The target was an ankyrin repeat-containing protein from Leptolyngbya.

Target sequence: MSRFYNDVVVYDGQGNFQIYGYPTTVFPPTNFHTATWVAGWIYIIGNLGYLGDRTIGETPVYRLNCSTFAIEKVTTCGEALGWIHKHRAVLSHGQIHISGGKIWAIQQDKPTLVDHTEAYFLDLEQPCWHRVET

Starting minibinder sequence: MKTIPVNQIIVNEDNEVIGTIKTDEVEVKDDDEIIIDPDRTNAFAHKYSDGSLRYYGVLLILS

The two are predicted to dock like this:
Amino acid sequence: MSRFYNDVVVYDGQGNFQIYGYPTTVFPPTNFHTATWVAGWIYIIGNLGYLGDRTIGETPVYRLNCSTFAIEKVTTCGEALGWIHKHRAVLSHGQIHISGGKIWAIQQDKPTLVDHTEAYFLDLEQPCWHRVET
Amino acid sequence: MKTIPVNQIIVNEDNEVIGTIKTDEVEVKDDDEIIIDPDRTNAFAHKYSDGSLRYYGVLLILS
């Protein structure tokens, strides 16, 4: 059985690893997220998580300061794409572009995982979500 | 066989990192696997010989 953890693994490039665990109130148990390097930060977007920890309509966004190891929640504006996981994330021109994956949503009056078929990006200057219109 | 130290991050009331404390070690046996996938959301996982998996939240590479 797989377990999900709220930790950071640090690799020194020379064969040595260290694991850093965080208080759950700082960074929750997280899996199937994306991790995107942006100018000294790692943006951690999405999560499946344990059943009781999922929030319909919210998109979890955290960032790790690569110098201090601090993790903080990123408050975003705009229309959130939902509780997404197994998506892809690509940094392009100061934006993190999200596609694919599955979203925790209400279907037939109960929560379930549904396919994500739209594209979004997070503009990092004023961190706001934007849906890509075609 | 190798061991990986486990440290707990300690924060203050302002969520600043003020220290770490080693709390445990993880044993990596010769027949265990370390999975590194830069395209996956969990970038780093330890697969134990009994088939169980531990997924790590973030992989940070110092250079």

All structures and binding effects were computed, not measured.

## Mutant 1

The first replacement was binder isoleucine 9 to tyrosine. Ile9 lay along target Tyr20, Gly21 and Tyr22. Predicted affinity fell, leaving the starting design as the incumbent. The tyrosine kept the backbone hydrogen bond to target Gly21 and reached Phe69, but binder Val17 lost target Ala70, suggesting that the ring disturbed nearby packing.

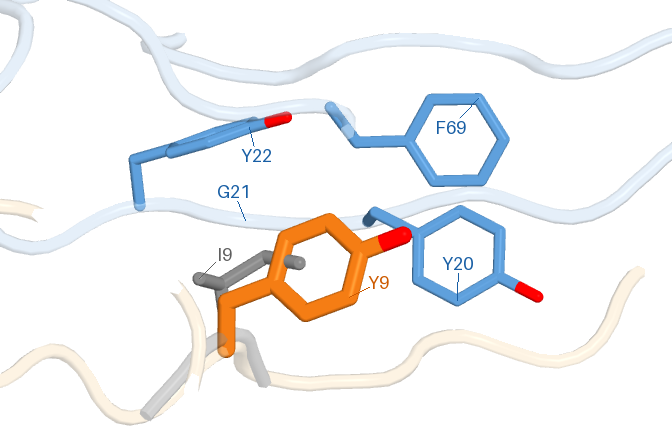
Isoleucine 9 (gray) to tyrosine (orange), with target Tyr20, Gly21, Tyr22 and Phe69 in blue. Dashes in these pictures mark polar contacts in a single prediction; the text goes by what most predictions agree on, which may be fewer bonds.

## Mutant 2

Binder valine 26, which touched target Ile19, was changed to leucine. The predicted effect was neutral, and valine stayed. Leucine met the same partner, so the extra carbon apparently offered little.

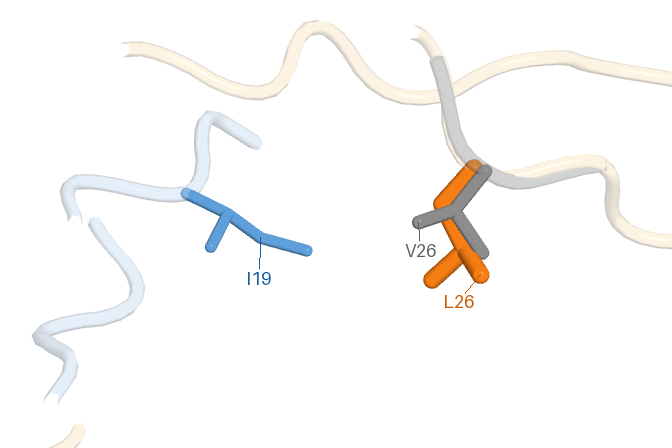
Valine 26 to leucine, beside target Ile19.

## Mutant 3

This binder combined asparagine 7 to glutamate, glutamine 8 to lysine and threonine 41 to serine. Asn7 had hydrogen-bonded to target Gln18, Ile19 and Gly21, the glutamine to Gly21, and the threonine's backbone to His33.

The set was predicted to destabilize the complex and was dropped. No reliable bound structure emerged; disrupted side-chain hydrogen bonds along the paired strands are one possible cause.

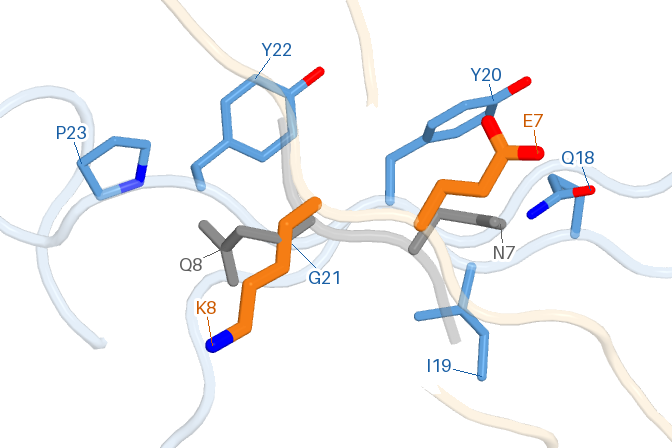
Asparagine 7 to glutamate and glutamine 8 to lysine, along target Gln18 through Pro23.

## Mutant 4

The binder replacements were valine 6 to isoleucine, isoleucine 21 to glutamate and leucine 53 to glutamate. Val6 touched target Ile19, the leucine's backbone bonded to target Arg3, and binder Ile21 had no lasting partner.

Predicted affinity held level, and none was kept. Both contacts survived, while binder Glu53 added a backbone bond to target Met1. Backbone pairing probably made that side chain unimportant.

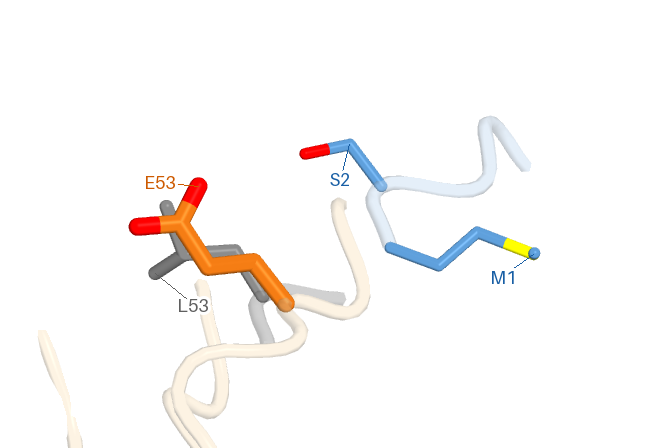
Leucine 53 to glutamate, near target Met1 and Ser2.

## Mutant 5

Binder arginine 54 to isoleucine altered a residue that rested on target Tyr5 and formed a salt bridge with Asp7. There was no predicted gain or loss, so arginine remained. Isoleucine retained the Tyr5 contact, suggesting that the charge pair was dispensable.

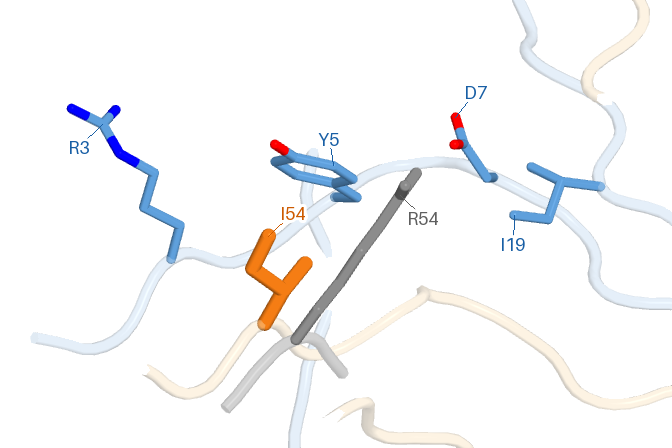
Arginine 54 to isoleucine, with target Arg3, Tyr5, Asp7 and Ile19.

## Mutant 6

Binder isoleucine 9 went to histidine, leucine 60 to lysine and isoleucine 61 to leucine. The originals touched, respectively, target Tyr20 through Tyr22; a hydrophobic patch of Val10, Trp37, Cys66 and Phe69; and Tyr11.

A large predicted loss ruled the set out. The binder could not be placed reliably. Putting a charge in that patch was plausibly costly, though this was not tested alone.

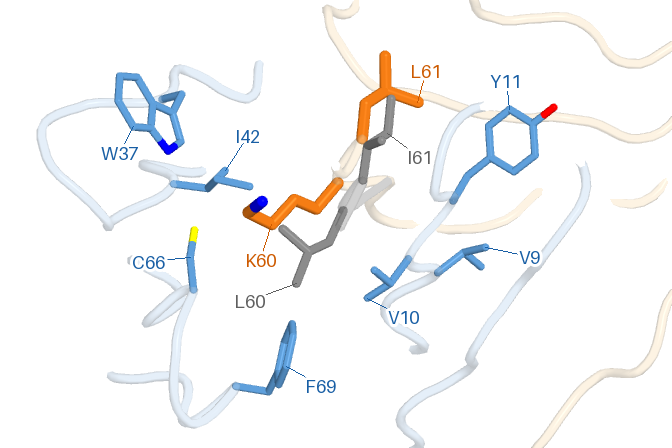
Leucine 60 to lysine and isoleucine 61 to leucine, near target Val10, Tyr11, Trp37 and Phe69.

## Mutant 7

Binder phenylalanine 44, lying against target Val9 and Phe17, was changed to valine. Predicted affinity was essentially unchanged, and the incumbent stood. Valine reached only Val9, implying that the aromatic contact contributed little.

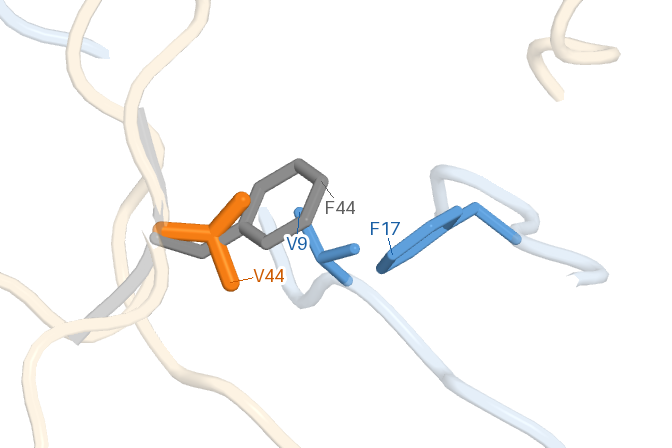
Phenylalanine 44 to valine, with target Val9 and Phe17.

## Mutant 8

This binder carried leucine 53 to tyrosine, tyrosine 55 to arginine and leucine 62 to phenylalanine. Their respective target partners had been Arg3; Ser2 and Phe4; and Val10 and Tyr11.

The predicted effect was negligible, and the set was not adopted. Binder Tyr53 had no steady partner, Arg55 moved to target Asn31 and Phe32, and the phenylalanine met target Gly13. These peripheral contacts seemed exchangeable.

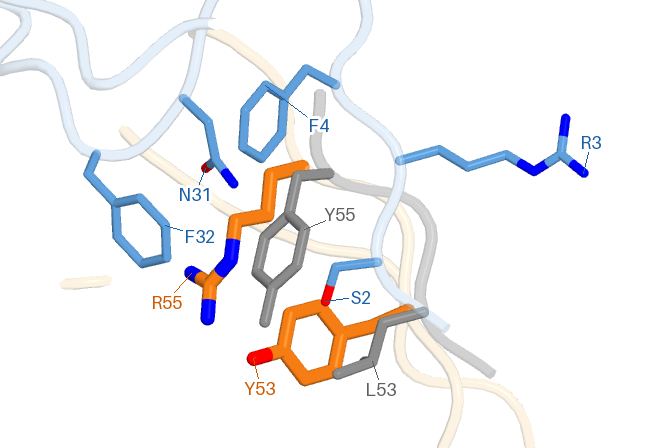
Tyrosine 55 to arginine and leucine 53 to tyrosine, with target Ser2 through Phe4, Asn31 and Phe32.

## Mutant 9

Binder leucine 60 to phenylalanine enlarged the residue facing target Val10, Trp37, Cys66 and Phe69. It was predicted neither to stabilize nor to destabilize the complex, and leucine stayed. The ring kept those partners and added target Ile42, so the patch appeared to accept either hydrophobic shape.

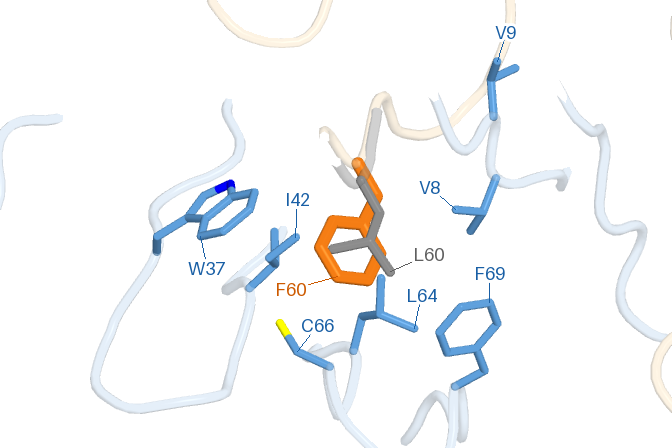
Leucine 60 to phenylalanine, among target Trp37, Ile42, Cys66 and Phe69.

## Mutant 10

In a binder loop, valine 17, which touched target Ala70, was changed to tyrosine. Predicted affinity rose, and this mutant became the incumbent. Tyr17 spanned target Thr68 and Ala70, and among other shifts binder Val11 gained target Val26. The longer side chain probably covered surface that valine could not reach.

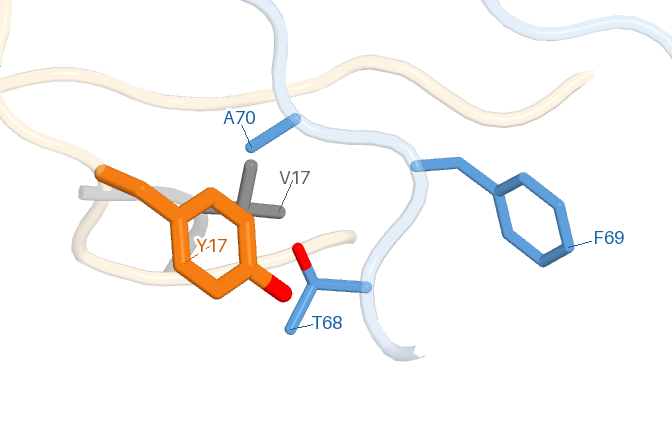
Valine 17 to tyrosine, beside target Thr68, Phe69 and Ala70.

## Mutant 11

On the Tyr17 binder, glutamine 8 went to methionine, tyrosine 55 to valine and leucine 59 to isoleucine. The glutamine had hydrogen-bonded to target Gly21; the others touched target Ser2 and Val9, respectively.

The predicted effect was strongly negative, and the incumbent was retained. Without a dependable bound model the cause stayed unclear, although methionine cannot donate glutamine's side-chain hydrogen bond.

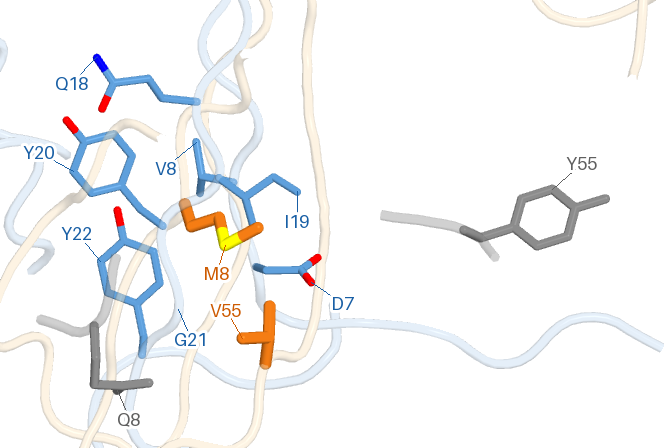
Tyrosine 55 to valine and glutamine 8 to methionine, overlaid on the incumbent's pose, with target Asp7, Val8 and Gln18 through Tyr22.

## Mutant 12

Binder tyrosine 17 reverted to valine, alongside threonine 41 to serine and asparagine 42 to glutamine. The tyrosine had covered target Thr68 and Ala70, the threonine touched Phe32, and the asparagine grazed Thr30 and Asn31.

The result was a predicted loss, so Tyr17 stayed. Valine contacted only target Ala70, while the other two new residues merely brushed target Ala35. Undoing the gain of mutant 10 likely contributed.

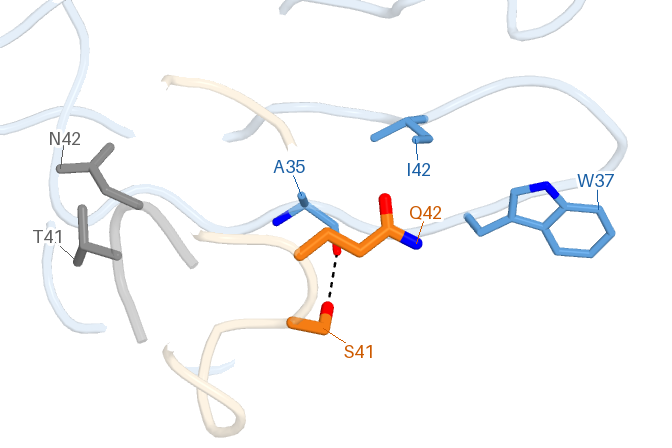
Asparagine 42 to glutamine and threonine 41 to serine, with the old binder overlaid on the new pose near target Ala35, Trp37 and Ile42.

## Mutant 13

The binder replacements were tyrosine 56 to proline, isoleucine 61 to leucine and leucine 62 to glutamine. Tyr56 lay across target Asp7, Val9 and Ile19, the isoleucine on Tyr11, and the leucine on Val10, Trp37 and Phe69.

Predicted affinity fell, and the set was discarded. Each new side chain had a single target partner: Val9, Tyr11 and Val10, respectively. Reduced hydrophobic coverage at binder position 56, 62 or both may explain the loss.

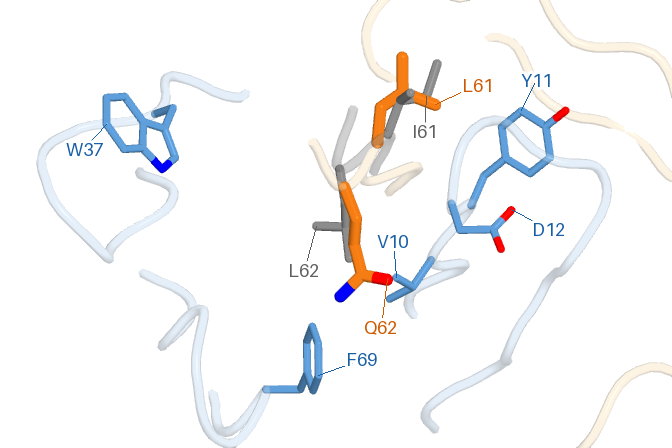
Leucine 62 to glutamine and isoleucine 61 to leucine, with target Val10, Tyr11, Trp37 and Phe69.

## Mutant 14

Binder tyrosine 55 went to glutamate, glycine 57 to proline and serine 63 to glutamine. The tyrosine had touched target Ser2, the glycine's backbone bonded to Asp7, and the serine skimmed Asp12 and Gly13.

The combination was predicted to stabilize the complex greatly and became the incumbent. Binder Pro57 nestled against target Tyr5, Asn6 and Asp7, with a backbone bond to His33. The other two new residues made little or no contact. Proline may have added packing and stiffened the loop, but its share was never isolated.

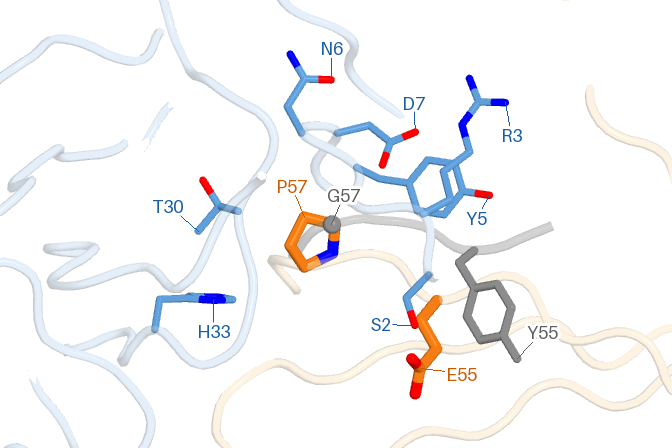
Glycine 57 to proline and tyrosine 55 to glutamate, with target Ser2, Tyr5, Asn6, Asp7 and His33.

## Mutant 15

This binder combined valine 6 to arginine, isoleucine 9 to valine and leucine 60 to lysine. The originals contacted, respectively, target Ile19; Tyr20 and Tyr22; and Val10, Ile42, Leu64, Cys66 and Phe69.

Predicted affinity fell sharply, and the incumbent stood. The arginine formed a salt bridge with target Asp7, but the new valine lost Tyr20, and the lysine lost Val10, Leu64 and Phe69. Backbone pairing persisted, pointing to poorer side-chain packing as the likely cause.

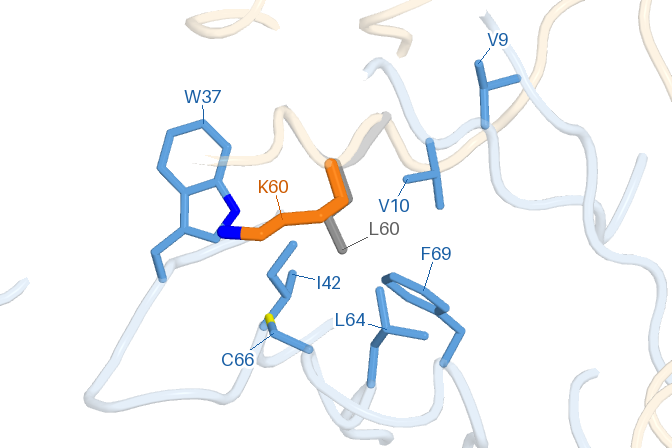
Leucine 60 to lysine, among target Val10, Ile42, Leu64, Cys66 and Phe69.

## Mutant 16

Binder threonine 41, by then only grazing target Ala35, was changed to alanine. The predicted effect was neutral, and threonine stayed. Alanine touched target His33; the hydroxyl was apparently unnecessary.

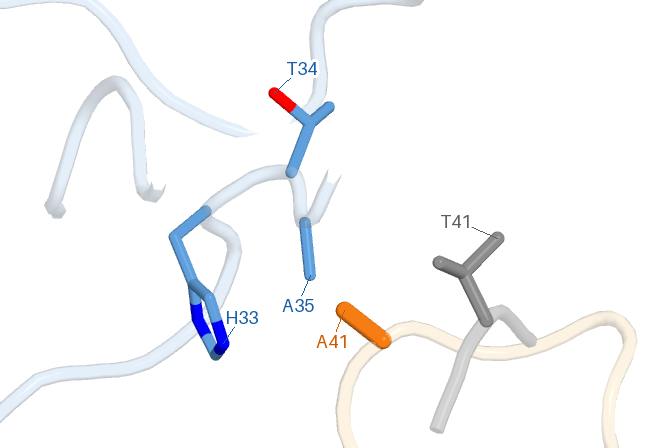
Threonine 41 to alanine, near target His33, Thr34 and Ala35.

## The resulting design

Mutant 14 was the best overall, with a large predicted gain over the start. It carried valine 17 to tyrosine, tyrosine 55 to glutamate, glycine 57 to proline and serine 63 to glutamine.

Final sequence: MKTIPVNQIIVNEDNEYIGTIKTDEVEVKDDDEIIIDPDRTNAFAHKYSDGSLREYPVLLILQ

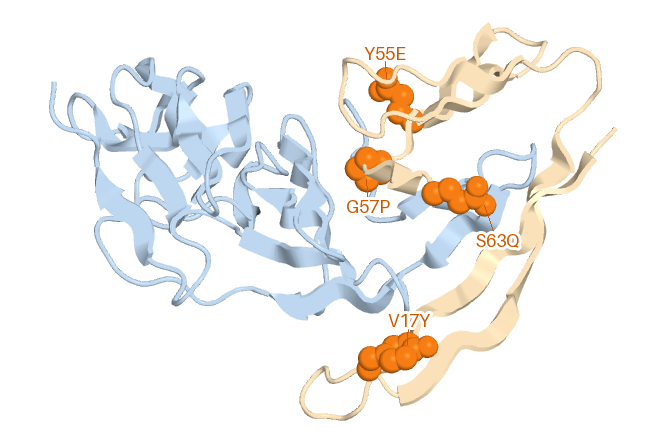
The final complex, with the target pale blue, the binder pale orange and side chains that differ from the start as orange spheres.

## What the predictions favored

The predictions favored a binder that paired backbones with two target strands: binder Pro5 through Ile9 with target Ile19 and Gly21, and binder Val58 through Leu62 with target Val9 and Tyr11. Hydrophobic side chains accompanied that pairing. At binder position 9, isoleucine was preferred to tyrosine, while leucine or phenylalanine at 60 suited the patch around target Val10 and Phe69. In the binder's loops, tyrosine was favored over valine at 17, and Pro57 belonged to the most favorable combination. Binder positions 26, 41, 44 and 54 tolerated the single replacements tried.

The models argued most strongly against lysine at binder position 60, although position 9 changed with it both times. On similarly combined evidence, they discouraged replacing the binder's hydrogen-bonding amides Asn7 and Gln8, or giving up the broad packing of its Tyr56 and Leu62.